# Fitting a minibinder to the ATP-binding domain of DbpA

A phenylalanine, set on a helix among leucines and arginines, is the most distinctive residue of this site on the ATP-binding domain of DbpA, an RNA helicase from *Escherichia coli*. The starting design, an 80-residue minibinder, laid its first two helices against the domain.

Target: LPAILAGKDVRVQAKTGSGKTAAFGLGLLQQIDASLFQTQALVLCPTRELADQVAGELRRLARFLPNTKILTLCGGQPFGMQRDSLQHAPHIIVATPGRLLDHLQKGTVSLDALNTLVMDEADRMLDMGFSDAIDDVIRFAPASRQTLLFSATWPEAIAAISGRVQRDPLAI

Starting binder: HHHHSSSSSEEREEAVAKFAEEVLEIFAEYRKHGHSHRHSQALNTAFLQVIIVLLSIEDEDNFEEKMEKALEPLRKIAAQ

This is the structural model for those sequences.
Amino acid sequence: LPAILAGKDVRVQAKTGSGKTAAFGLGLLQQIDASLFQTQALVLCPTRELADQVAGELRRLARFLPNTKILTLCGGQPFGMQRDSLQHAPHIIVATPGRLLDHLQKGTVSLDALNTLVMDEADRMLDMGFSDAIDDVIRFAPASRQTLLFSATWPEAIAAISGRVQRDPLAI
Amino acid sequence: HHHHSSSSSEEREEAVAKFAEEVLEIFAEYRKHGHSHRHSQALNTAFLQVIIVLLSIEDEDNFEEKMEKALEPLRKIAAQ
């Protein structure tokens, strides 16, 4: 089924190293309007290291697209530097939940134009205690968004998050 | 089988990026021809096959051959 192109929510049970970044990158990048200077895609990651890796892979994929700006927002980096980088909205944000929420609450990030949300390694985000931050981030995002959820394991807590943030998702 | 198993993490990432770039080029071209009124089931089915290969690429000795096969229908659609 062509769920990603149809805008349908998708849940994927996939292990690390399965090509998942290329998979969700194809999905979100084909929906970016580079002439619209607003954030249109958000990828939530459990760690700065994964966020940096994901952003690097997305930048490689996007080099054949017109001027697509990708920015990472993770803890362990100065807030003021990130705020300065955000003065011109990126098309894509790759972030850890806590630091992104801080920016949203302070108004340095807007998700009003978001069409795609990706939750990468959701089980690790749960293990690190990000469930509340994720719920808070979701409150800033449009209900009309497409939500892609990737997790290696599917305990009840992940199913519960899927139920709260997705609508009738296709399971892959 | 060191050669085909020499799909090191870096070589595999490069191959994945190369194939993904082709898919994005195909979609960019498709956008030029029919942005709102044509969305073929065949295009979406071909794209799903690419996604499936990407999600299941571990330990296959011929990942590149599998990806080339998955891309064939997409390339045919783009040529129309």

Every structure and binding effect described here was computed, and none was measured. Each variant was built on the best design so far, called the reference, and compared with it.

## The loop after helix 2

The binder replacement Glu58→Val was disfavored by the calculation. The glutamate had only grazed target Thr16, Gly17 and Ser18, yet the variant could not be placed reliably on the target. Such faint contacts do not explain the result.

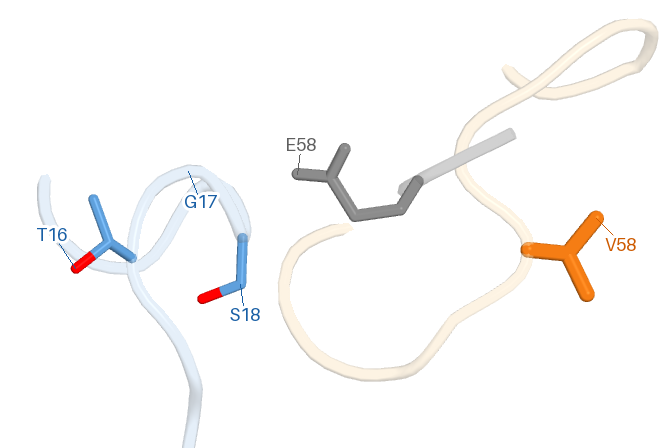
Glu58→Val, overlaid on the reference pose near target Thr16, Gly17 and Ser18, with the old side chain gray, the new one orange and target residues blue. Here and below, any dashes link polar atoms that lie close in one sampled model; the description keeps to bonds found in a majority of the models.

## Helix 1 and the leucine cluster

The calculation favored Leu24→Met, which became the reference. On helix 1, the leucine had rested against target Leu26, Leu29 and Leu61. Methionine kept these partners and also reached Phe64 and Leu65, probably because its longer, unbranched chain could bend along the nonpolar surface. Nearby, binder Glu21 gained a salt bridge to target Arg60, although some other helix 1 contacts lapsed.

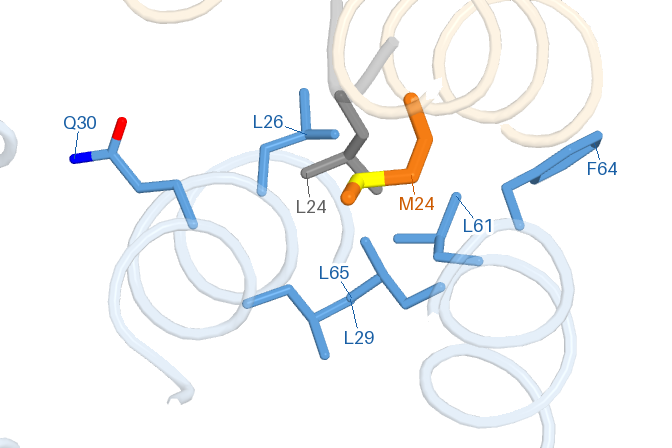
Leu24→Met among target Leu26, Leu29, Leu61, Phe64 and Leu65.

## The face of helix 2

Phe27→Gly + Leu48→Met + Leu54→Phe was disfavored. Glycine gave up the helix 1 contact with target Gln30. On helix 2, Met48 met target Pro2 as leucine had, while Phe54 kept target Ala22 but traded Ala23 for Leu26. Lost packing and glycine's weak helix propensity are plausible costs, but the replacements were not separated.

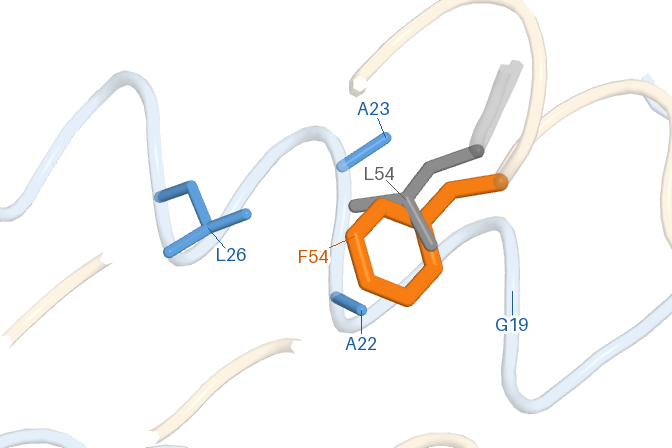
Leu54→Phe beside target Gly19, Ala22, Ala23 and Leu26.

The calculation also disfavored Leu48→Tyr + Ile51→Val + Leu54→Glu, all on helix 2. Tyr48 touched target Leu1 instead of Pro2, and the shorter Val51 kept target Ala23 but lost Leu26. Glu54 left target Ala22 and Ala23 for Gly19 and Lys20, hydrogen-bonding to the lysine's backbone. That bond may have been poor compensation for the nonpolar contact lost.

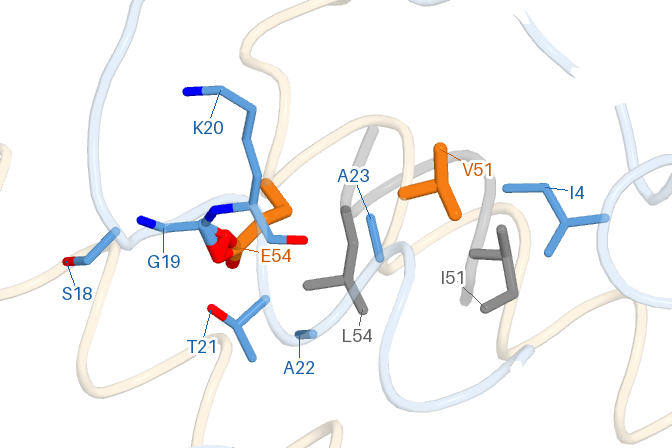
Leu54→Glu and Ile51→Val near target Ile4, Gly19, Lys20, Ala22 and Ala23.

Leu48→Ser was favored by the calculation and carried forward. Leucine had leaned on target Pro2, whereas serine sat against Leu5 and hydrogen-bonded to its backbone. Binder Asn44 gained a bond to the backbone of target Pro2, and binder Ile51 reached target Ile4. Loops often leave backbone groups available for bonding, and a small polar side chain seems to have let helix 2 settle against this one.

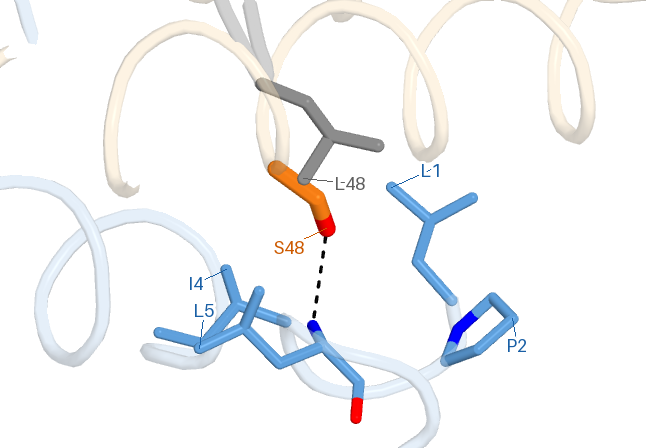
Leu48→Ser beside target Leu1, Pro2, Ile4 and Leu5.

## Helix 1 around target Phe64

Met24→Arg + Glu25→Asn + Leu54→His was strongly disfavored. In the reference, Met24 lay in the target's leucine cluster, Glu25 against target Phe64, and Leu54 over target Ala22 and Ala23. The variant had no dependable pose, so its contacts could not be read. Putting charged or polar groups on both nonpolar patches is a likely cause, though no single replacement can be blamed.

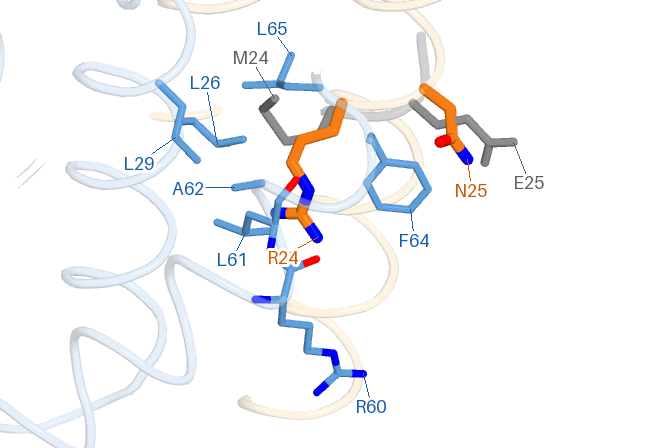
Met24→Arg and Glu25→Asn, overlaid on the reference pose near target Leu26, Leu29, Leu61 and Phe64.

With Met24→Phe, the calculation again disfavored the variant. The ring retained target Leu26, Leu29, Leu61 and Phe64, but exchanged Leu65 for Gln30, and binder Asn44 lost its bond to target Pro2. A rigid ring apparently followed this surface less well than a flexible chain.

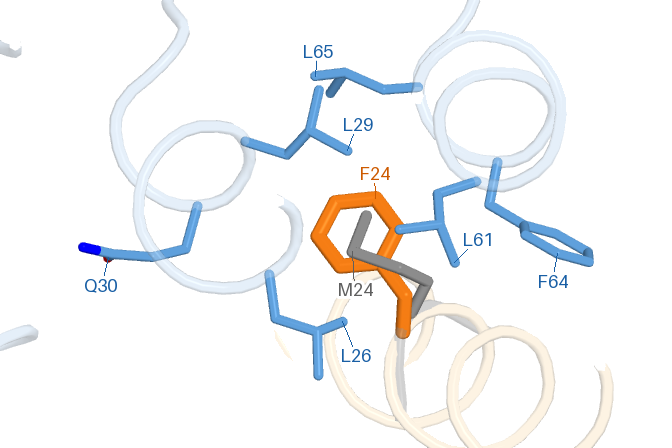
Met24→Phe among target Leu26, Leu29, Gln30, Leu61, Phe64 and Leu65.

Glu25→Arg + Asp61→Pro + Pro73→Glu was favored, and all three replacements entered the reference. Arg25 lay against target Phe64, as the glutamate had. Position 61, in a binder loop, and position 73, in helix 3, had no lasting target contact before or after. Elsewhere, binder Asn44 gained a bond to the backbone of target Ala3. Arginine can pair well with an aromatic ring, and removing a helical proline may steady a fold, but the credit cannot be divided.

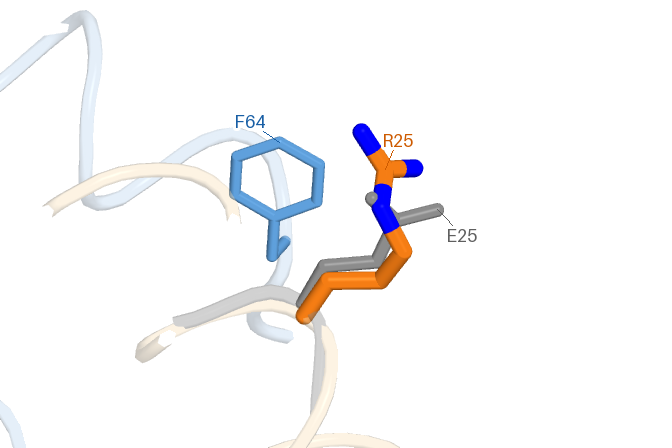
Glu25→Arg next to target Phe64.

The calculation was indifferent to Ala17→Gly, so the reference stayed. This helix 1 alanine had only brushed target Arg60, and glycine lost even that. The methyl group evidently contributed little.

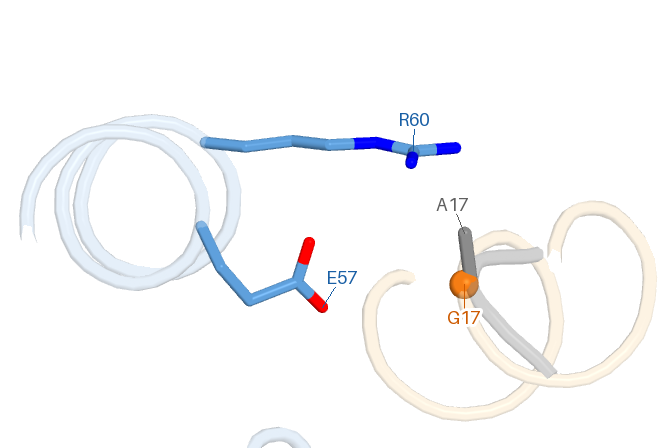
Ala17→Gly near target Glu57 and Arg60.

Ala20→Arg + Ala28→Leu + Arg31→Val, all on helix 1, was heavily disfavored. The alanines had touched target Leu26 and Phe64, respectively, and Arg31 had hydrogen-bonded to the backbone of target Ile32. No trustworthy pose emerged. Arginine may have crowded Leu26, and valine's side chain cannot form a hydrogen bond, but their separate costs are unknown.

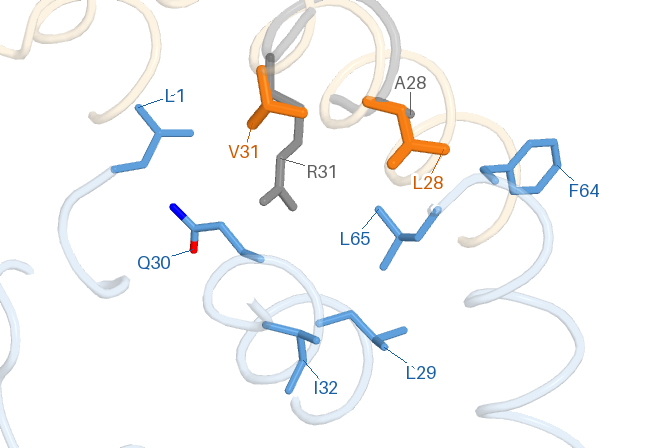
Arg31→Val and Ala28→Leu, overlaid on the reference pose near target Gln30, Ile32, Phe64 and Leu65.

The calculation disfavored Met24→Val by a wide margin. Valine still touched target Leu61 and Leu65 but no longer met Leu26, Leu29 or Phe64. Binder Ala28 and Arg31 also lost their contacts with target Phe64 and Ile32. Being nonpolar was not enough: the short, branched side chain probably could not span the cluster.

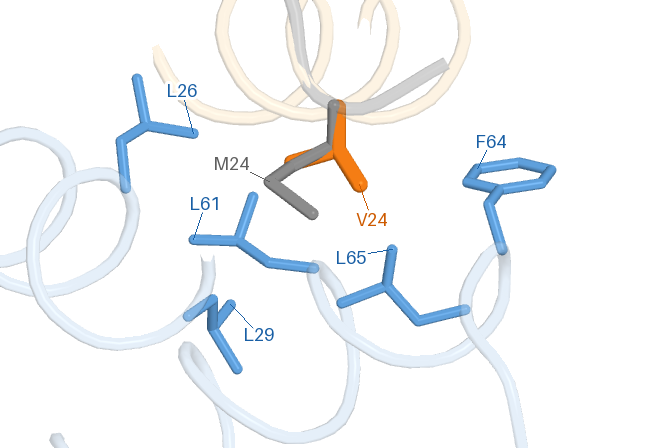
Met24→Val among target Leu26, Leu29, Leu61, Phe64 and Leu65.

Lys18→Asp was neither favored nor disfavored, and was not kept. The lysine on helix 1 had no steady partner, while aspartate formed a salt bridge with target Arg60. Exposed charges are already well solvated by water, which may be why pairing them brought no predicted gain.

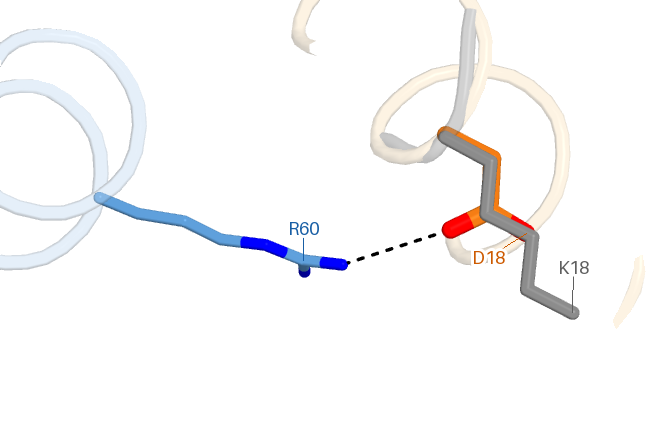
Lys18→Asp next to target Arg60.

## The alanine patch and the periphery

Ala28→Leu + Leu43→His + Leu54→Val was strongly disfavored by the calculation. Leu28 preserved the contact with target Phe64, and position 43 on helix 2 remained marginal, skimming target Gln30 instead of Leu1. Val54 kept target Ala23 but exchanged Ala22 for Gly19, while binder Asn44 lost its hold on target Pro2. This variant alone could not show which replacement mattered.

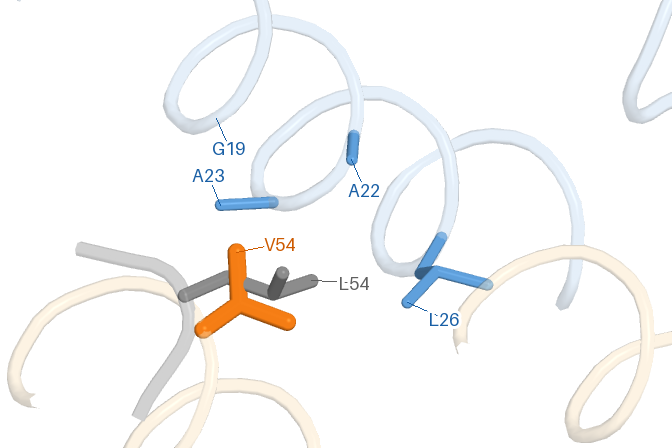
Leu54→Val, from the combined variant, beside target Gly19, Ala22, Ala23 and Leu26.

Ala28→Met came out level with the reference and was set aside. Methionine kept target Phe64 and added Leu65, but binder Arg31 lost its bond to target Ile32. There was room for a longer side chain, and the gain and loss may have cancelled.

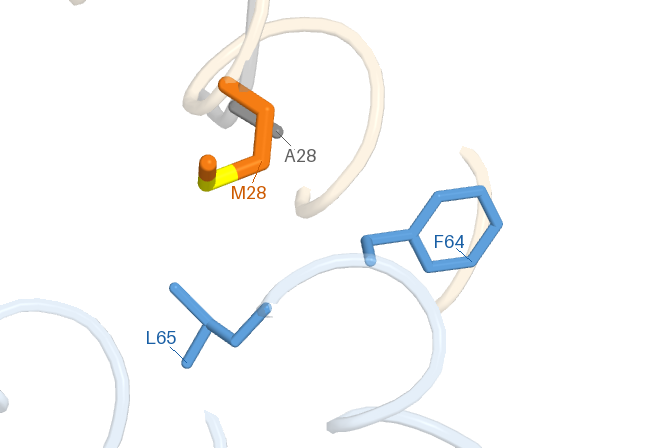
Ala28→Met against target Phe64 and Leu65.

His4→Trp made no appreciable difference to the calculation and was not adopted. Neither side chain held a contact with the target from this loop near the binder's N-terminus, so the larger ring presumably had nothing to bury itself against.

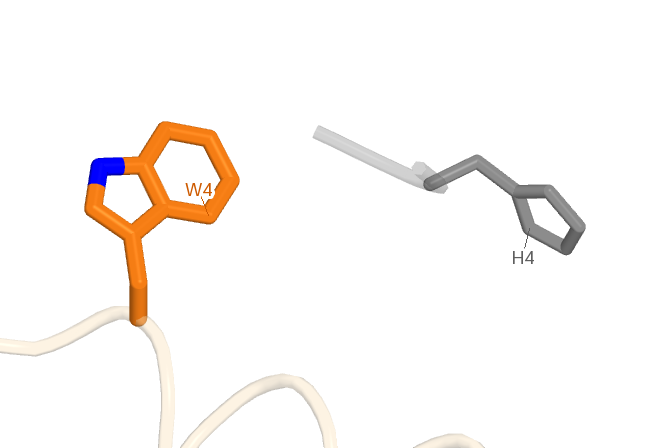
His4→Trp, with the earlier binder overlaid on the new pose and no target residue close enough to draw.

On its own, Leu54→Val was strongly disfavored. Valine still touched target Ala22 and Ala23 and added Gly19, but binder Met24 lost target Phe64 and binder Phe27 lost target Leu1. A shorter side chain that branches next to the backbone may have shifted the whole binder, and valine also suits helices less well than leucine. This replacement could by itself account for the result of the earlier combination containing it.

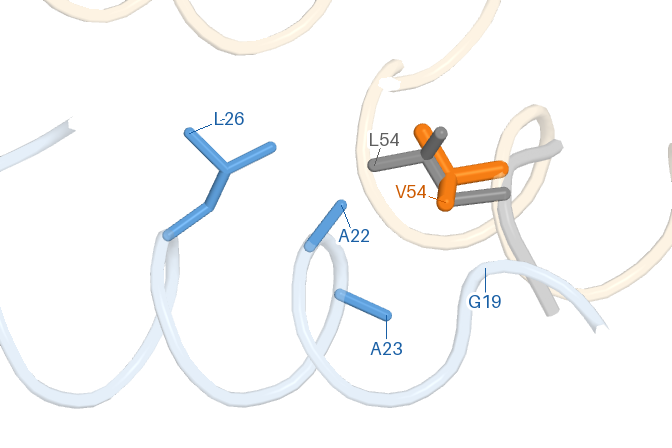
Leu54→Val alone, beside target Gly19, Ala22, Ala23 and Leu26.

The calculation showed no preference between Glu13→Asp + Ala28→Met + Ile57→Val and the reference, which was retained. On helix 1, Asp13 added a hydrogen bond to the existing contact with target Ser18. Met28 again reached target Leu65 as binder Arg31 lost its bond to target Ile32. Val57, in a loop, just grazed target Gly19, where isoleucine had made no lasting contact.

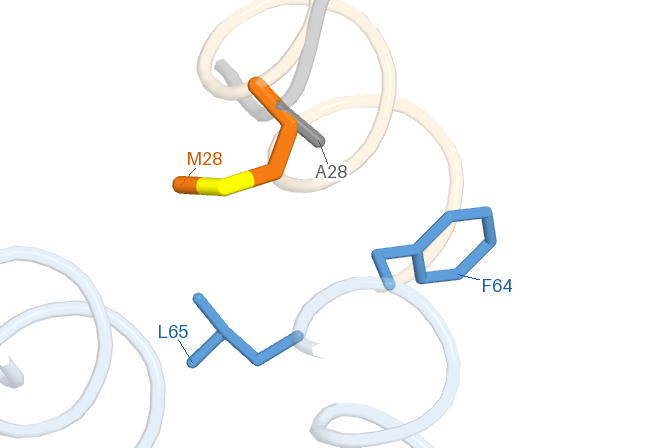
Ala28→Met, from the combined variant, against target Phe64 and Leu65.

## The whole interface

The best design carried Leu24→Met + Glu25→Arg + Leu48→Ser + Asp61→Pro + Pro73→Glu. The calculation favored it strongly over the start and modelled its interface with confidence.

Final binder: HHHHSSSSSEEREEAVAKFAEEVMRIFAEYRKHGHSHRHSQALNTAFSQVIIVLLSIEDEPNFEEKMEKALEELRKIAAQ

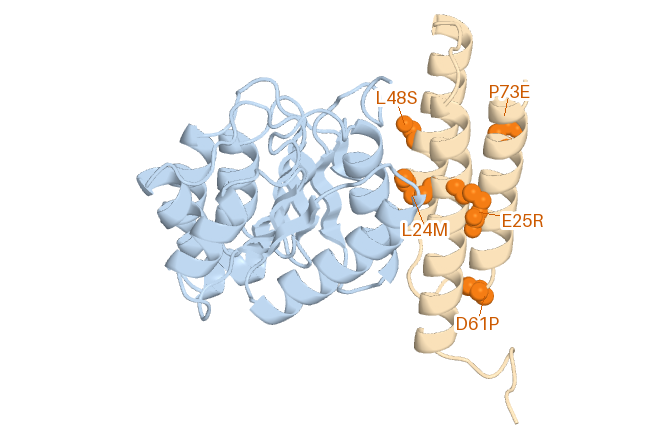
The final complex, with the target pale blue, the binder pale orange and side chains that differ from the start shown as orange spheres.

On helix 1, the predictions favor a long, flexible, nonpolar side chain at position 24, spanning target Leu26, Leu29, Leu61, Phe64 and Leu65. Methionine did better than leucine or phenylalanine, and far better than valine. Around it, Arg25 and Ala28 flanked target Phe64, and Glu21 paired with target Arg60 and Arg63, though their individual benefits were not established.

On helix 2, the predictions favor leucine at position 54, over target Ala22 and Ala23, and a small hydrogen-bonding residue at position 48, where serine joined Asn44 in holding the backbone of the target's N-terminal loop. Binder Phe47, Ile51 and Leu55 supplied the surrounding nonpolar contact, with Leu55 reaching target Val12, Phe150 and Ile172.

The clearest thing to avoid is valine at binder position 24 or 54. Charged or polar residues there also look risky, although they appeared only in combinations. Extra salt bridges, hydrogen bonds or bulk at the periphery brought no predicted gain in binding, so the predictions favor attending first to the fit of the central side chains.